# Designing a minibinder against a TfoX N-terminal domain-containing protein

The target is a TfoX N-terminal domain-containing protein from Roseobacteraceae.

Target sequence: MGPVLLWRGRTGKEMGMAFDEGEAEILRTDLSGLKGLTEKAMFGGLCFFQNGNMIGGVRRAAEGGALMRVGKDNMKAALASDGVTPMVMGGRTMGGYVAVTREALADDLTRTRLLDMALTFTASLPPK

Starting binder: NEFAEIAAGMSRKEMKKAVKSLKKFLKKLKETPDDEIDVDDEEMSLIAIMFPADEKDLEKMAKELEKELKKQQ

Computed backbone of the complex, before any changes:
Amino acid sequence: MGPVLLWRGRTGKEMGMAFDEGEAEILRTDLSGLKGLTEKAMFGGLCFFQNGNMIGGVRRAAEGGALMRVGKDNMKAALASDGVTPMVMGGRTMGGYVAVTREALADDLTRTRLLDMALTFTASLPPK
Amino acid sequence: NEFAEIAAGMSRKEMKKAVKSLKKFLKKLKETPDDEIDVDDEEMSLIAIMFPADEKDLEKMAKELEKELKKQQ
């Protein structure tokens, strides 16, 4: 790959909206080997899906951190962790979704606990 | 400023999808009085990018993306 062909990989971090590659790699490593796992880069973030159902995602690098689809039944347990809050947009709570700070995402225990909740929830959904 | 950063990373196809998703989400906000709402995966993907934003920010984003799409005709 020459400089021009790699500019998107090297200059993409400099020129446009991109997720934090380190945070993405943390999630990729944790999700490694999951059946039906796919990734989709969208709107400057990176989202992970199991059989077409969203598990969670990495936000734009400027914001950092992640979102996790823990499911409505797991919200109370998820929110007990530091750095985990309800996803709120337009003054409304996005049911079953939590926002995870950069610090909470970097904490192996918190991240693994949240991912376990999210994977349990998505495993209960019909494939898309 | 935030708009310019978000839009600079988008292709024309991505901008069209973002406008569609924003309009769908804004309609849902207006039609649903509840404090908690359900969103589909495409809506949530966009919301994750724009969090935190209020309804006026989302309306402004949709308008600015539409304006940018027209410039590229």

All structures and outcomes here come from computation, and none is measured by experiment.

## 1. F51N

Q: The binder's loop residue Phe51 only grazes the target's Arg59, Glu63 and Met89. What does asparagine do here?

A: Predicted binding is much stronger. Asn51 hydrogen-bonds to target Arg59 and Glu63, suggesting that a small amide suits this charged patch better than an aromatic ring. Elsewhere, binder Gly9 and Glu14 gain hydrogen bonds to the backbone of target Gly44 and Phe43. This design becomes the reference, the best so far, on which further replacements are made.

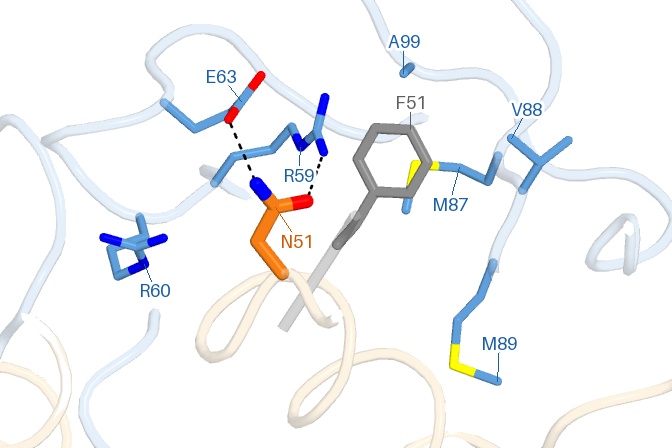
F51N near target Arg59, Glu63 and Met89, with the old side chain gray, the new one orange and target residues blue. Here and below, any dashes link polar atoms that lie close in one sampled model; the description keeps to bonds found in a majority of the models.

## 2. A48L

Q: Ala48, in binder helix 3, lightly contacts target Arg59, Arg60 and Leu67. How does the larger leucine fare?

A: Predicted binding is about the same, so the reference stays. Leu48 rests against target Gly57, Arg59 and Leu67, but binder Gly9 and Glu14 lose their hydrogen bonds. Gains and losses may cancel.

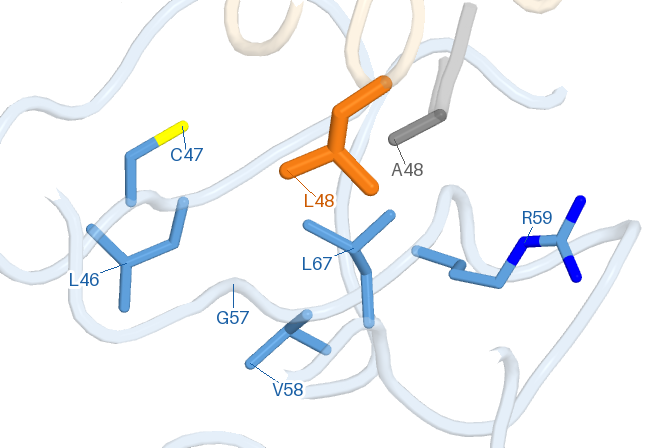
A48L beside target Gly57, Arg59 and Leu67.

## 3. E42W and I49W

Q: In binder helix 3, Glu42 lies against target Phe43, and Ile49 against target Gly45. What if both become tryptophan?

A: The pair is predicted to impair binding and is dropped. Trp42 touches target Met42 and Phe43, while Trp49 spreads over target Ala18, Phe43 to Gly45, and Arg60. Binder Glu14 and Lys17 lose contact with target Phe43, so the rings may displace existing partners. Neither replacement can be blamed alone.

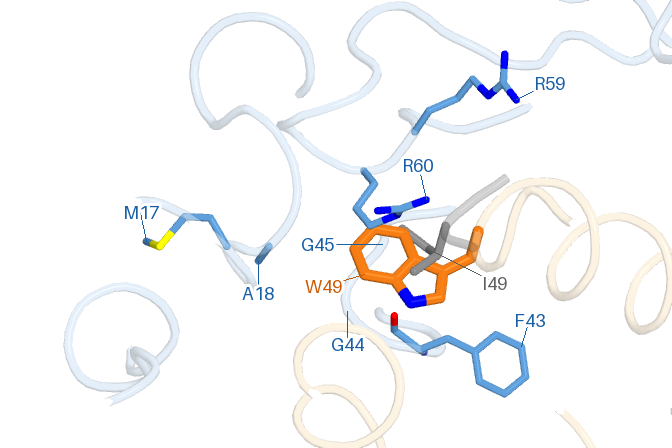
I49W among target Ala18, Phe43, Gly45 and Arg60.

## 4. D38W and L46E

Q: Binder loop residue Asp38 forms a salt bridge with target Lys72, and Leu46 in helix 3 meets target Phe43. What follows from tryptophan and glutamate, respectively?

A: The result is a much poorer predicted binder, and the reference stands. Trp38 makes little contact, and Glu46 lies against target Met42 and Phe43. The lost salt bridge and the charge placed on a nonpolar patch could each contribute.

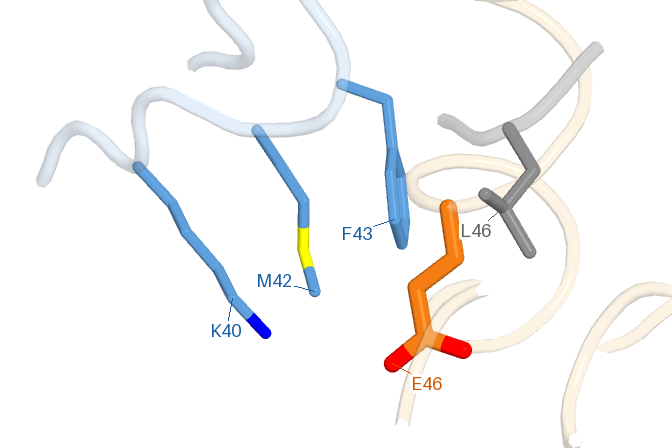
L46E near target Lys40, Met42 and Phe43, with the old binder overlaid on the new pose.

## 5. P52I and A53G

Q: In a binder loop, Pro52 rests on target Met89, and Ala53 shares a backbone hydrogen bond with target Gly90. How do isoleucine and glycine compare?

A: Predicted binding is much weaker, and neither is kept. Gly53 retains the backbone bond, but Ile52 hardly reaches target Met89. Both replacements allow more backbone motion, which may unsettle the loop.

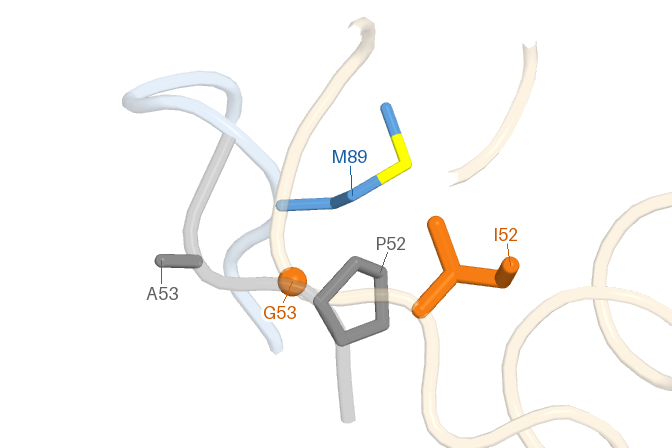
P52I and A53G beside target Met89.

## 6. G9E and S45T

Q: Gly9 in binder helix 1 bonds backbone to backbone with target Gly44. Ser45 in helix 3 touches target Met42 and hydrogen-bonds to its backbone. What do glutamate and threonine do?

A: This step is predicted to impair binding and is set aside. Both hydrogen bonds disappear: Glu9 only skims the target, while Thr45 contacts target Met42, Phe43 and Cys47. Larger side chains may hinder a close approach at either site.

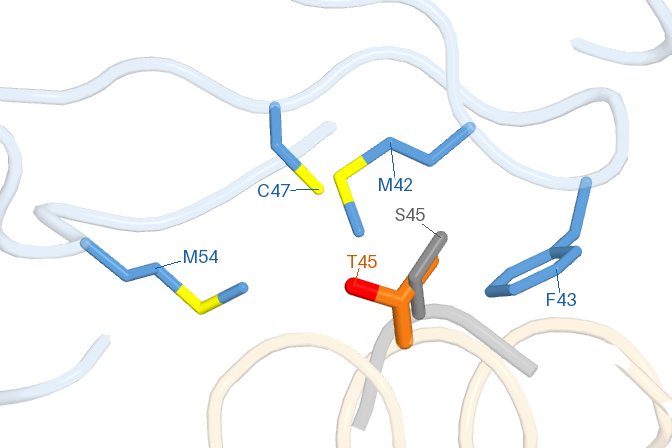
S45T near target Met42, Phe43 and Cys47.

## 7. E42S

Q: Glu42 in binder helix 3 leans on target Phe43. What happens when it shrinks to serine?

A: Predicted binding becomes much weaker, so Glu42 stays. Ser42 has no lasting contact with the target. Glutamate's methylene groups probably give the aromatic ring a surface that serine is too short to supply.

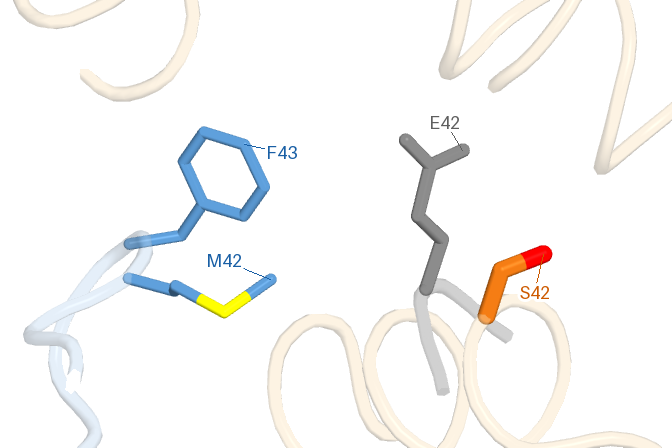
E42S next to target Met42 and Phe43.

## 8. M10R

Q: Binder loop residue Met10 also touches target Phe43. How does arginine fare in its place?

A: It makes a poorer predicted binder and is discarded. Arg10 still reaches target Phe43, but binder Lys17 loses its contact with that residue and Glu14 its hydrogen bond. A neutral side chain may fit this cluster better than a positive one.

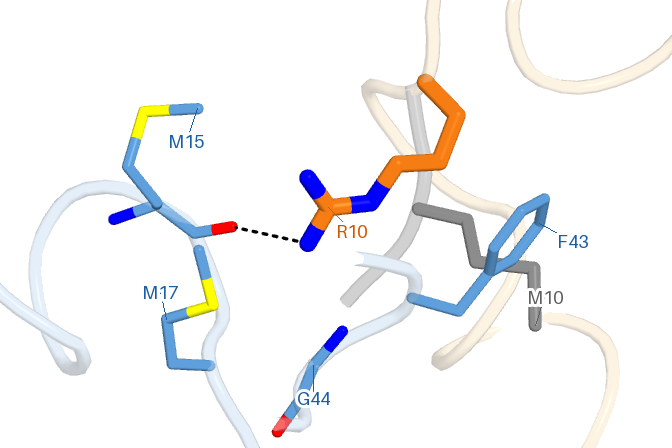
M10R near target Met15, Met17 and Phe43.

## 9. E36G

Q: Glu36, in a binder loop, forms a salt bridge with target Lys72 and touches target Gly95. What does removing its side chain do?

A: Predicted binding is much weaker, and the reference is unchanged. Gly36 makes backbone hydrogen bonds to target Lys72 and Thr93, but the salt bridge is gone. Glycine may also loosen the loop, and this step cannot separate charge from flexibility.

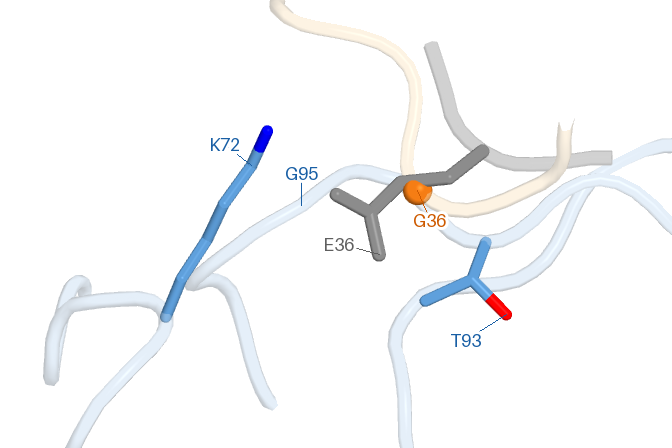
E36G beside target Lys72, Thr93 and Gly95.

## 10. T32E and D35M

Q: In the same binder loop, Thr32 and Asp35 hydrogen-bond through their backbones to target Arg92 and Thr93, respectively. What if they become glutamate and methionine?

A: Together they are predicted to impair binding, and both are dropped. The two bonds survive, and Met35 adds contact with target Gly91, so the local contacts do not explain the result.

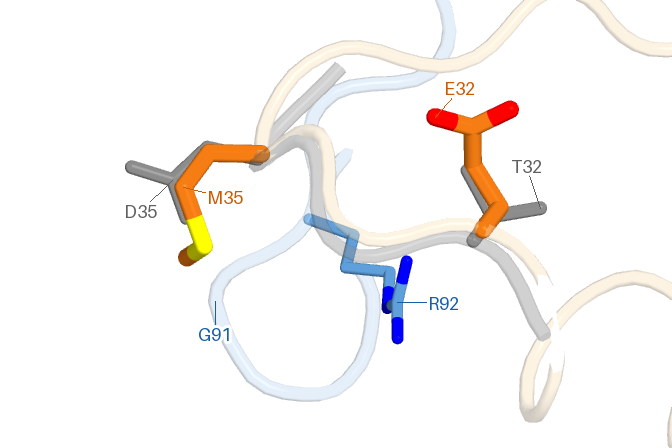
T32E and D35M near target Gly91 and Arg92.

## 11. I49Q

Q: Ile49 in binder helix 3 sits against target Gly45. What is the effect of a polar glutamine?

A: Predicted binding is essentially unchanged, and the reference keeps Ile49. Gln49 touches target Phe43, Arg59 and Arg60 and hydrogen-bonds to the backbone of target Val58 and Arg60. The loss of bonds from binder Gly9 and Glu14 may offset these gains.

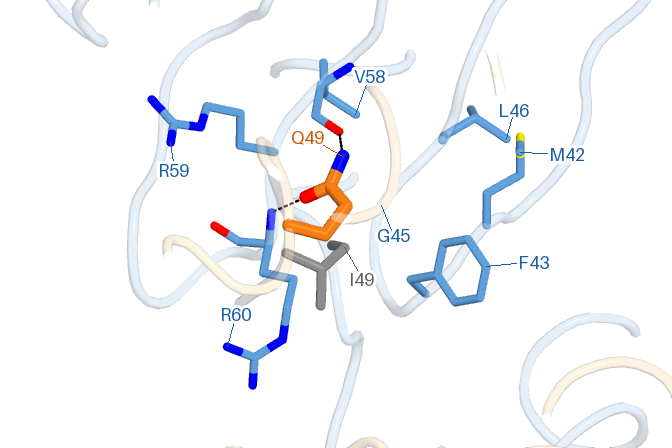
I49Q among target Phe43, Val58, Arg59 and Arg60.

## 12. E14F and D35W

Q: Glu14 in binder helix 2 touches target Phe43 and hydrogen-bonds to its backbone, while loop residue Asp35 pairs backbones with target Thr93. How do two aromatic replacements fare?

A: The design is a much poorer predicted binder and is not kept. Phe14 contacts target Met42 and Phe43, and Trp35 merely brushes target Arg92. Both hydrogen bonds vanish, and either loss could matter.

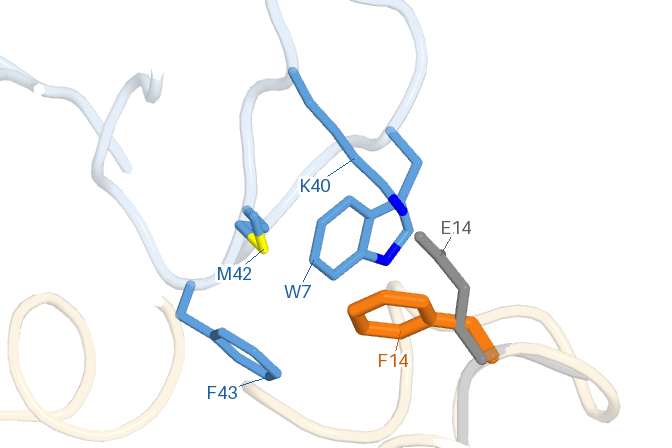
E14F near target Met42 and Phe43, with the old binder overlaid on the new pose.

## 13. I6Q

Q: Ile6 in binder helix 1 lies against target Arg60. What does glutamine change?

A: It is predicted to impair binding, so Ile6 remains. The binder shifts, leaving Gln6 in faint contact with target Met15 and Phe43. Isoleucine's nonpolar contact with the arginine probably helps position helix 1.

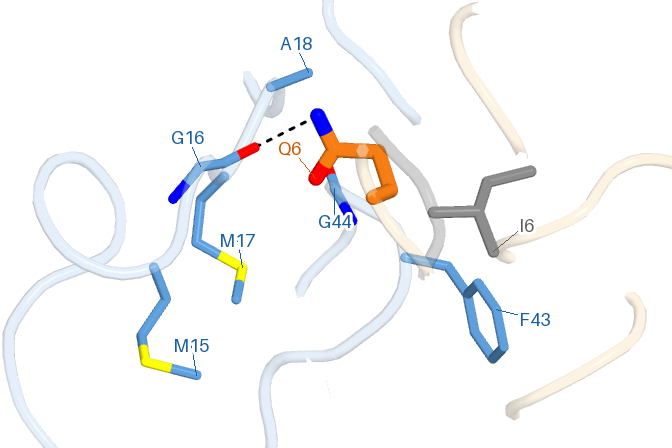
I6Q near target Met15 and Phe43, with the old binder overlaid on the new pose.

## 14. D34G and E36I

Q: The backbone of binder loop residue Asp34 bonds to target Arg92, and Glu36 contacts target Gly95 and forms a salt bridge with Lys72. What do glycine and isoleucine do, respectively?

A: The pair is predicted to improve binding and becomes the reference. Gly34 keeps the backbone bond, while Ile36 only grazes target Lys72, Thr93 and Gly95. The salt bridge is thus dispensable here, hinting that flexibility caused the loss in step 9. Gly34 may ease a turn while branched Ile36 steadies the loop, but their effects are not isolated.

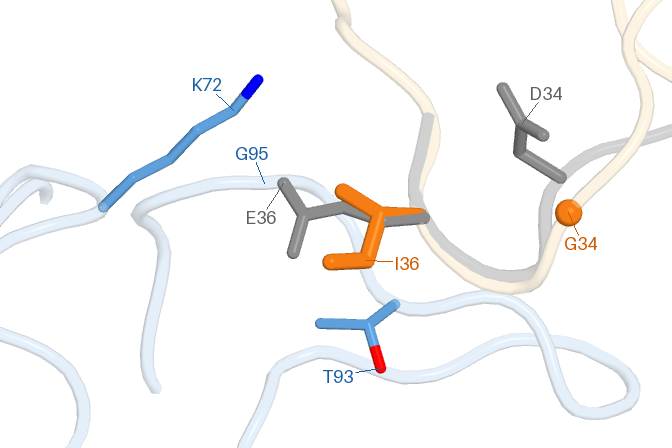
D34G and E36I with target Lys72, Thr93 and Gly95.

## 15. I47A

Q: Ile47 in binder helix 3 makes marginal contact with target Met87 and Met89. What follows from trimming it to alanine?

A: Predicted binding is stronger, and I47A joins the reference. Ala47 nestles against target Met89 and Met94, and binder Met44 regains contact with target Met54. The smaller side chain probably lets the helix settle more snugly.

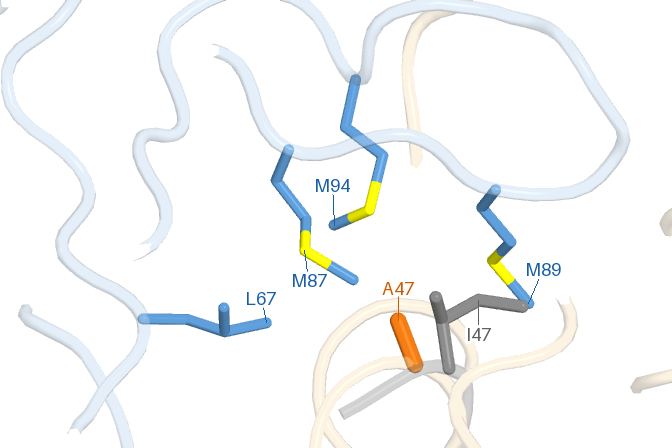
I47A among target Met87, Met89 and Met94.

## 16. L46M

Q: Leu46 in binder helix 3 rests against target Phe43. How does methionine, also nonpolar, compare?

A: It gives a much poorer predicted binder, so Leu46 stays. Met46 touches target Phe43 and Met89, but binder Glu14 loses its contacts with target Phe43. Leucine's branched shape may organize this cluster better than a flexible chain, though the contacts hardly explain so large a change.

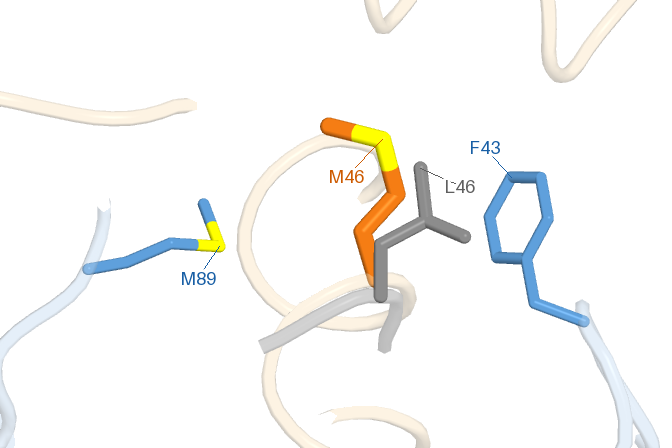
L46M beside target Phe43 and Met89.

## 17. I36E and S45Q

Q: Binder loop residue Ile36 skims target Thr93 and Gly95. Ser45 in helix 3 touches target Met42 and Phe43 and bonds to the Met42 backbone. What if they become glutamate and glutamine?

A: Predicted binding is much weaker, and the reference holds. Glu36 contacts target Thr93 and Gly95 without recovering its salt bridge. Gln45 bonds to the backbone of target Lys40 instead of Met42, and binder Ala53 loses its bond to target Gly90. Glutamine may be too long for this site, but either replacement could be responsible.

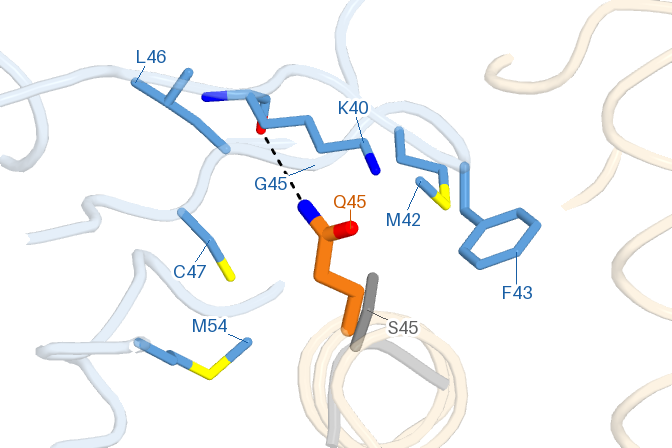
S45Q near target Lys40, Met42, Phe43 and Cys47.

## What the predictions favor

The best design carries D34G, E36I, I47A and F51N, and is a much better predicted binder than the start.

Final binder: NEFAEIAAGMSRKEMKKAVKSLKKFLKKLKETPGDIIDVDDEEMSLAAIMNPADEKDLEKMAKELEKELKKQQ

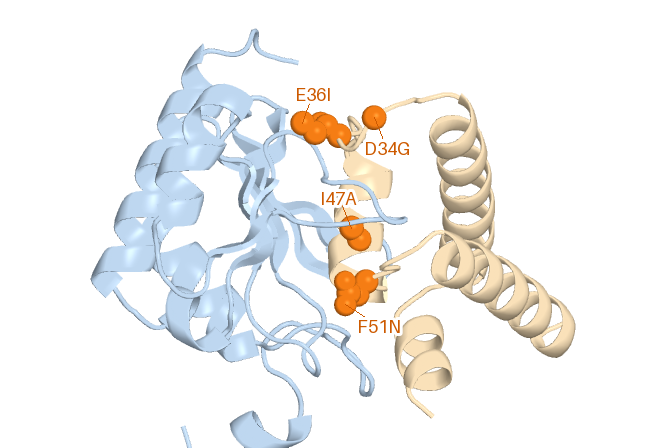
The final complex, with the target pale blue, the binder pale orange and side chains that differ from the start as orange spheres.

The predictions favor a closely fitted cluster around target Phe43. Single replacements support keeping binder Met10, Glu42 and Leu46 there, and Ile6 against target Arg60. Support for binder Gly9, Glu14 and Ser45, which hydrogen-bond to the nearby target backbone, comes only from paired replacements.

On the target's nonpolar surface, binder Met44 covers Met54, Leu67, Met94 and Tyr97, though no step varies it. A small alanine is favored at binder position 47, facing target Met89 and Met94, and a polar asparagine at 51, facing target Arg59. The binder's loops hold target Gly90 to Gly95 largely through backbone bonds, with Gly34 and Ile36 favored together, as are Pro52 and Ala53. Acidic binder Asp38 and Asp41 pair with target Lys72 and Lys128.

The predictions disfavor glycine at binder position 36, shortening Glu42, reshaping Leu46, and putting glutamine at 6 or arginine at 10. Every pair that introduces tryptophan also weakens predicted binding. Fit appears to matter more to this target than added bulk or extra contacts.